Side-chain replacements in a minibinder for a clan AA aspartic protease

The starting design is a 63-residue minibinder, modelled with its first strand lying along a strand of its target, a clan AA aspartic protease from the Terrabacteria group. All structures and binding outcomes here are computational estimates, and none has been measured.

Starting design: PARFRLDFLEIEKPDPDTGRMAPFYVIRITSENTGDYIEADAKDGKEFVLDLDDAARFLAANS

Target, possibly one domain of the protein: MISGIVKNGRATVNIIFRLTNKPDFTIEFVIDTGFTEFLSLPPAAVTLLGFPFVYEMYANLADNSNVILPVHQGNIIWNGEEREVNVLATGKRPLLGTALLDGYELVIQFIEGGLVTIDELYRNPV

Computed backbone of the complex, before any changes:
Amino acid sequence: MISGIVKNGRATVNIIFRLTNKPDFTIEFVIDTGFTEFLSLPPAAVTLLGFPFVYEMYANLADNSNVILPVHQGNIIWNGEEREVNVLATGKRPLLGTALLDGYELVIQFIEGGLVTIDELYRNPV
Amino acid sequence: PARFRLDFLEIEKPDPDTGRMAPFYVIRITSENTGDYIEADAKDGKEFVLDLDDAARFLAANS
Repeated sequence: MISGIVKNGRATVNIIFRLTNKPDFTIEFVIDTGFTEFLSLPPAAVTLLGFPFVYEMYANLADNSNVILPVHQGNIIWNGEEREVNVLATGKRPLLGTALLDGYELVIQFIEGGLVTIDELYRNPV
Repeated sequence: PARFRLDFLEIEKPDPDTGRMAPFYVIRITSENTGDYIEADAKDGKEFVLDLDDAARFLAANS
């Protein structure tokens, strides 16, 4: 089970990043169900943390413009296990997308300080 | 648990070129053990002038 908290109307969770030959770092992510990738971080943070570049992707913005976004790879602790995930170098704040939530149930108590929980669906039969 | 936390902040301070208050993007590295922190400036989205290893060692040594 992964848990977090509602802050300023946003569902947040803390994610631990495992870095090569460096101590672990925790980053607070905002859950964005409209974001279809794994994670995003500001480009300056991706550079600072040294995430290896993997490829570029094309994204269509709301104004129908196409942009090229760099995709990097990060190593995180997710549901108690190390997991390699894509990290897009874009935006002003850390975002957690639906690709990482695939196969999980997300429950958000939308009140300041409310509980956020993420549980595996196929491990918790109804 | 991680020994360090990384936060991304938008703060207002005087722009050194114009003297007017402007938003700046700052990365803050905090030791979870002591609460001590170091900040680096990223106004225009360029690479931070900060060595992550040096920052972590400094925070650990001054704990």

Binder F4 and L6 form backbone hydrogen bonds with target T26. Together with binder F8, their side chains cover a nonpolar stretch that includes target P23, F25, I27, A45 and L49. The binder's second strand reaches target L48 and K92, while a loop and a helix add further contacts. Each step makes one replacement in the binder and is compared with the template, the best design so far.

Step 1. With I27→L, does the binder become less sticky toward the target?

Prediction: No, it is about equally sticky. Both side chains reach from the second strand to target L48, so either isomer seems to serve. Binder I29 loses contact with target F25, and binder D53 its salt bridge to target K22, at no evident cost. The template keeps I27.

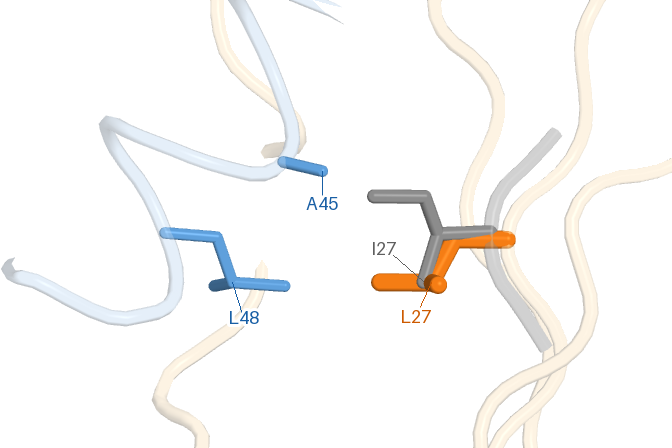
I27→L beside target A45 and L48, with the old side chain gray, the new one orange and target residues blue. Only one of the repeated predictions is pictured each time, with dashes for its possible hydrogen bonds; the text counts only contacts that most of the models share.

Step 2. Can the L6→T variant out-bind the template?

Prediction: No, it falls far short. Leucine on the first strand nestles against target I27 and L49, whereas the threonine variant cannot be placed reliably on the target. A shorter, polar side chain probably covers this greasy patch poorly. L6 stays.

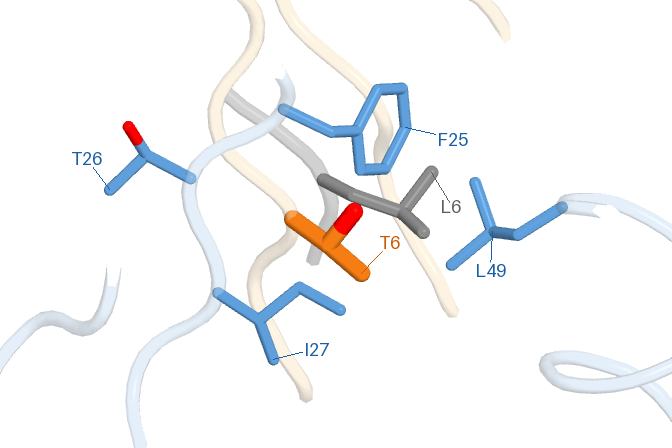
L6→T with target F25, T26, I27 and L49.

Step 3. Tighter or looser binding after G45→V?

Prediction: Looser. This loop glycine only grazes target A44, and with valine no dependable binding arrangement emerges. The loop may need glycine's small size or backbone freedom, although the contacts cannot settle that. G45 stays.

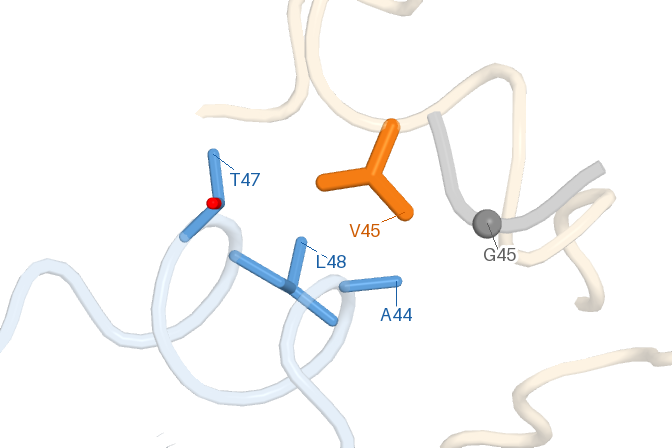
G45→V, laid onto the earlier design's pose, near target A44, T47 and L48.

Step 4. Does L50→H make the binder less sticky?

Prediction: No, it is about as sticky as before. The loop leucine just brushes target L48, and histidine finds no lasting partner. The binder shifts, gaining backbone hydrogen bonds to target D24 while losing contacts with target A44, L48 and L49, changes that may offset each other. The template is unchanged.

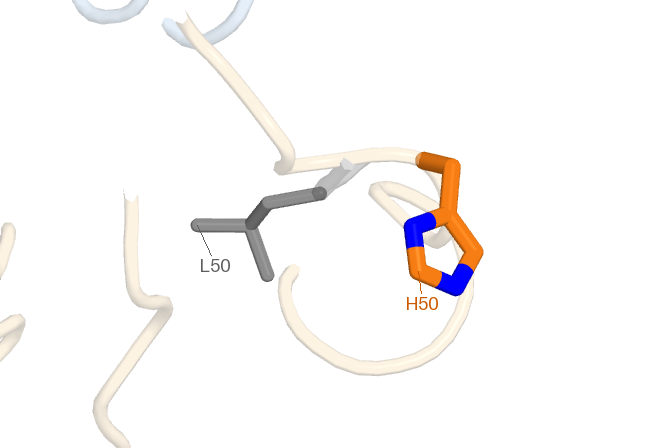
L50→H, with the old binder laid onto the new pose and no target residue near enough to draw.

Step 5. Can the Y25→D variant bind more tightly than the template?

Prediction: Yes, it can. On the second strand, tyrosine lies against target K92 and hydrogen-bonds to it. Aspartate instead forms salt bridges with both K92 and R93, suggesting that a negative charge suits this positive target loop.

The binder also shifts. Its R3 and F4 gain backbone hydrogen bonds to target D24, its L6 trades target L49 for A45, and its I27 and L52 lose some packing, so charge may be only part of the explanation. D25 is carried into the new template.

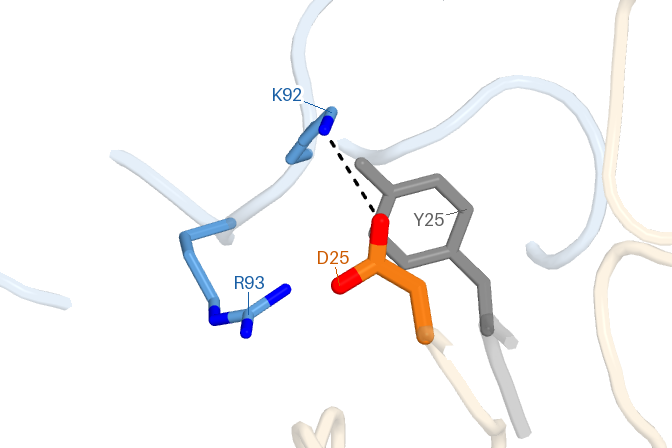
Y25→D with target K92 and R93.

Step 6. Is binding tighter or looser after I29→V?

Prediction: Looser. Isoleucine on the second strand spans target F25 and L48, but valine, one carbon shorter, reaches only F25. That shorter reach may contribute, along with losses elsewhere that include the backbone hydrogen bond from binder F4 to target D24. I29 stays.

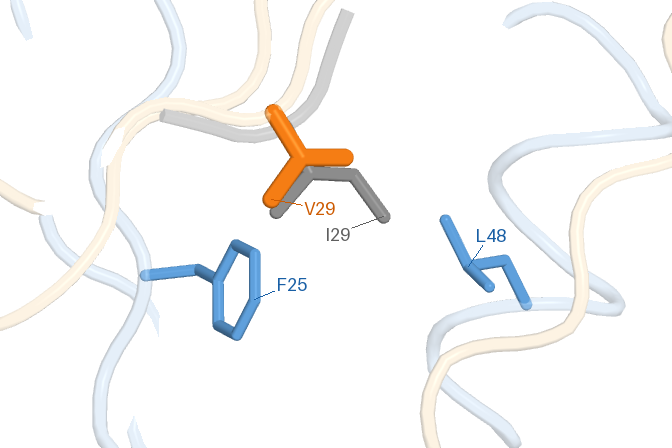
I29→V with target F25 and L48.

Step 7. With F8→M, does the binder become less sticky?

Prediction: Yes, less sticky. Both side chains extend from the first strand to target P42, A45 and P94, but a flat, rigid ring may fit against the prolines better than a flexible chain. The binder also moves, and its A2 loses contact with target D24, F25 and T26. The template keeps F8.

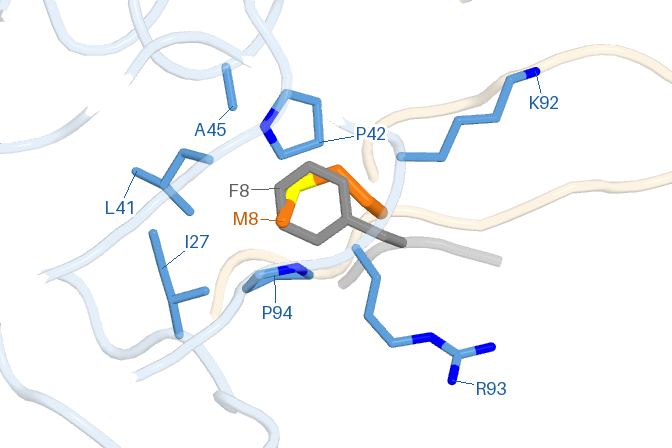
F8→M among target I27, L41, P42, A45, K92, R93 and P94.

Step 8. Can the F4→I variant out-bind the template?

Prediction: No, it falls short. Isoleucine preserves this first-strand position's contacts with target P23 and F25 and its backbone hydrogen bonds to target D24 and T26. Nearby, however, binder A2 comes away from target D24, F25 and T26. The aromatic ring may help seat this end of the strand. F4 stays.

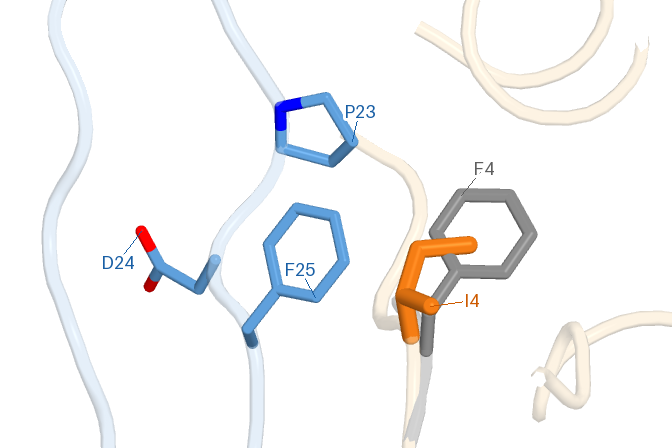
F4→I with target P23, D24 and F25.

Step 9. Tighter or looser binding after A55→Y?

Prediction: Neither, really. Alanine in the binder's helix hardly reaches target L48, while tyrosine rests against it and hydrogen-bonds to its backbone. Binder I29 and L52 lose their own contacts with that leucine, so the larger side chain seems to exchange one set of interactions for another. The template keeps A55.

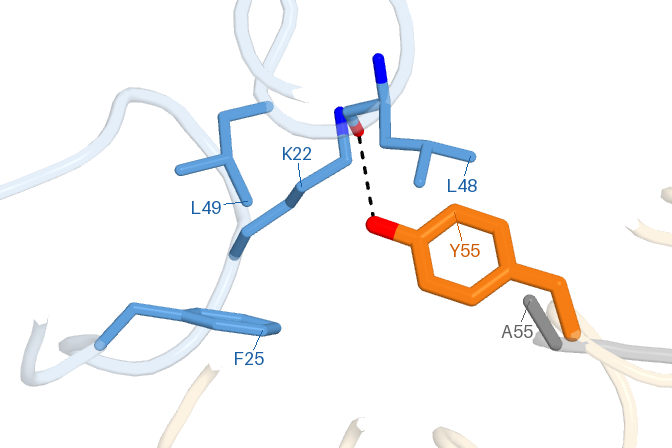
A55→Y near target K22, F25, L48 and L49.

Step 10. Does the binder lose stickiness with L9→F?

Prediction: No, it becomes stickier. Either side chain at this first-strand position only skims target R93, so direct contacts do not explain the gain. A salt bridge appears between binder D44 and target K92, which may point to an indirect effect. F9 joins D25 in the template.

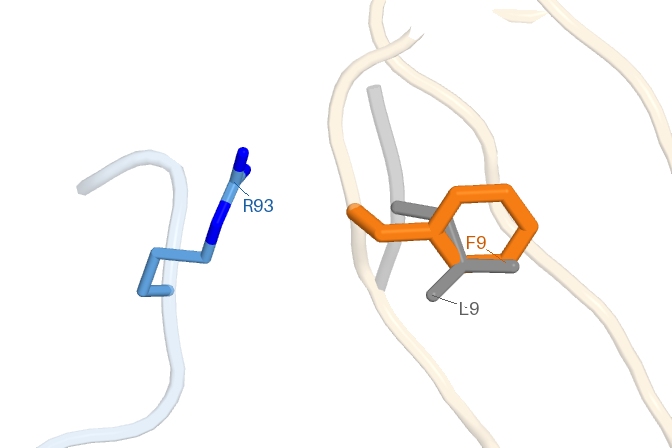
L9→F beside target R93.

Step 11. Can I29→V out-bind the template now that F9 is present?

Prediction: No, it falls short. Valine again holds target F25 and gives up target L48, and this time binder L6 also loses contact with L48. Thinner coverage of the target helix is a plausible cause in this template. I29 stays.

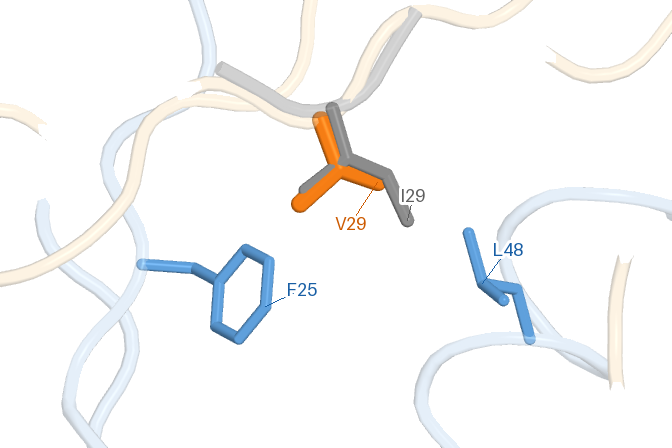
I29→V in the F9 template, with target F25 and L48.

Step 12. Is binding tighter or looser after F48→P?

Prediction: Much tighter. Phenylalanine in this binder loop leans on target A44, which proline scarcely meets. The new contacts arise elsewhere: binder E47 settles against target P43 and hydrogen-bonds to the backbone of target A44, and binder L6 reaches target F25. Binder R3 gives up its backbone hydrogen bond to target D24.

Proline restricts the backbone and may hold the loop in a shape that presents E47 well, though removing the bulky ring could also help. P48 is carried forward with F9 and D25.

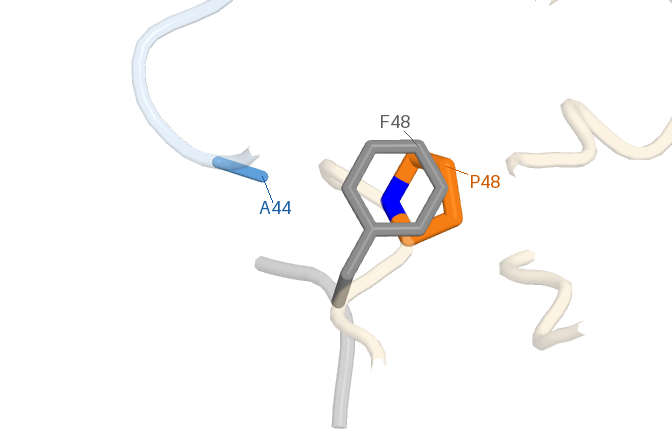
F48→P beside target A44.

Step 13. With P48 in place, does I29→V make the binder less sticky?

Prediction: No, it is about equally sticky. Valine still touches target F25 and misses target L48, and the salt bridge from binder D44 to target K92 disappears. Perhaps the loop's added contacts with the target helix make the reach of position 29 less important. The template retains I29.

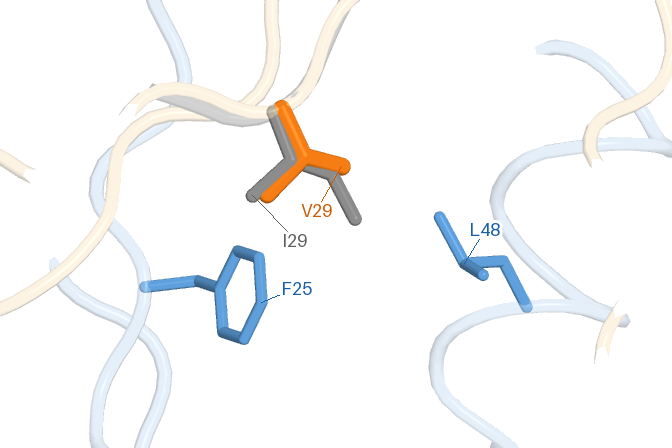
I29→V in the P48 template, with target F25 and L48.

Step 14. Can the F4→L variant bind more tightly than the template?

Prediction: No, it falls short. Leucine still meets target P23 and F25 and keeps the backbone hydrogen bond to target T26, but the one to target D24 is lost. Binder A2 also parts from target F25. As with isoleucine, a nonpolar side chain without the ring appears to seat the strand less well. F4 stays.

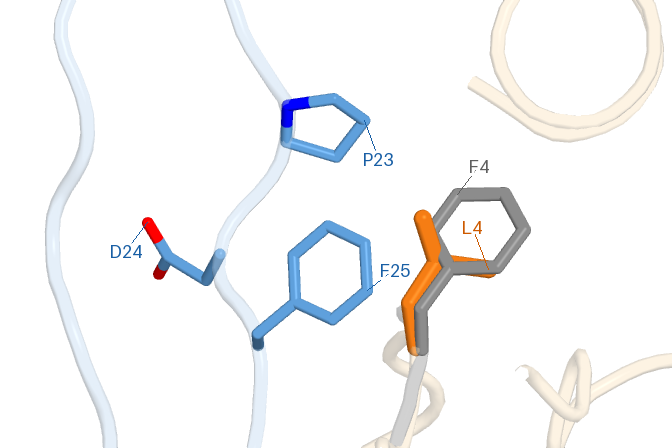
F4→L with target P23, D24 and F25.

Step 15. Tighter or looser binding after D25→E?

Prediction: Neither, really. Aspartate pairs with target K92 and R93, whereas the longer glutamate pairs only with R93. Having a negative charge near this target loop seems to matter more than the exact set of salt bridges. The template keeps D25.

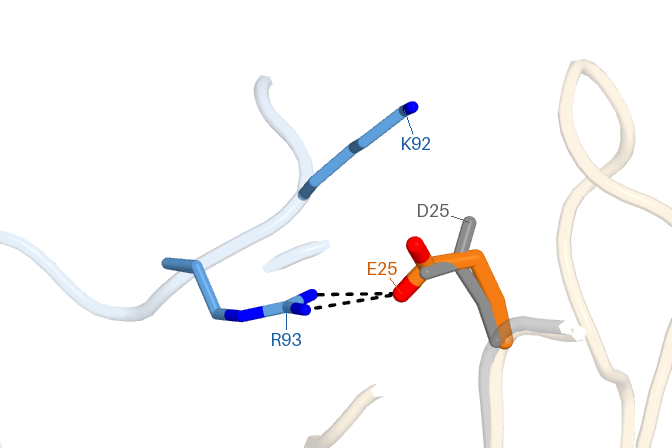
D25→E with target K92 and R93.

Step 16. With I27→M, does the binder become less sticky?

Prediction: No, it stays about the same. In this template, isoleucine makes only glancing contact with target A44, A45 and L48. Methionine sits more firmly against A44 and L48, and binder V49 also reaches target A44. Those gains may be cancelled as binder D44 loses its salt bridge to target K92 and binder L50 leaves target L48. I27 stays.

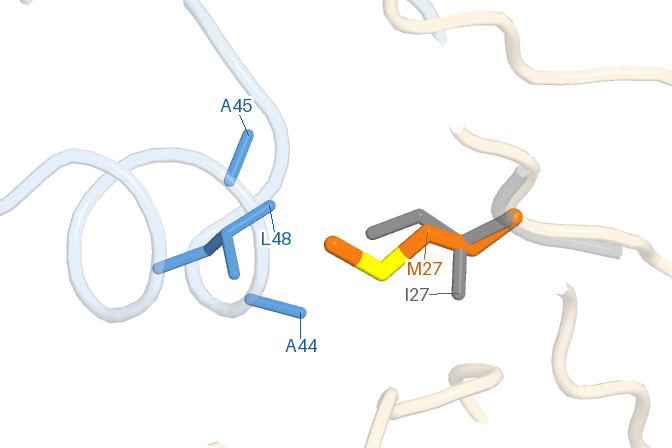
I27→M near target A44, A45 and L48.

The best design of the series is the template from step 12, carrying L9→F, Y25→D and F48→P. It is predicted to bind far better than the starting design, and its interface is modelled with confidence.

Final design: PARFRLDFFEIEKPDPDTGRMAPFDVIRITSENTGDYIEADAKDGKEPVLDLDDAARFLAANS

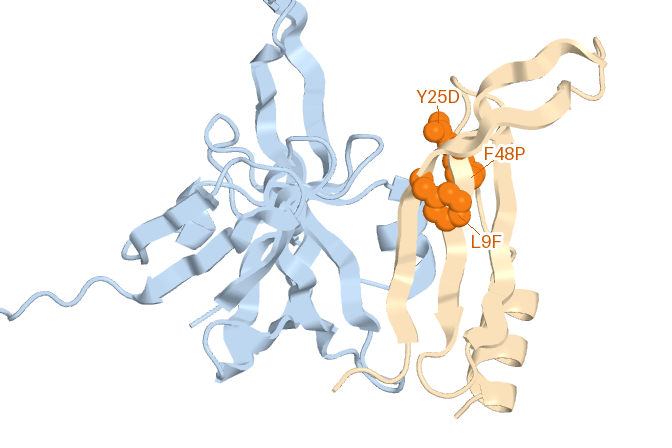
The final complex, with the target pale blue, the binder pale orange and the side chains from L9→F, Y25→D and F48→P as orange spheres.

For this target, the predictions favor a binder strand that pairs with the backbone of target D24 and T26 and lays large nonpolar side chains alongside. That means phenylalanine at binder position 4 against target P23 and F25, leucine at 6 among target F25, I27, A45, L48 and L49, and phenylalanine at 8 against target P42, A45 and P94. Binder A2 covers the end of this stretch. Isoleucine is the safer choice at binder position 29, spanning target F25 and L48, since valine matches it only in the template with P48.

Around that core, the predictions favor an acidic side chain at binder position 25, facing target K92 and R93. They also favor proline at binder position 48, with neighboring E47 against the start of the target helix, and phenylalanine at 9, although neither the proline nor that phenylalanine makes much contact itself. The replacements tried at binder positions 27, 50 and 55 make little difference, even when they add contacts. The changes to avoid, on these predictions, are trading the ring at binder position 4 or 8 for a nonaromatic chain, putting valine in place of glycine at 45 and, above all, placing a small polar residue such as threonine at 6.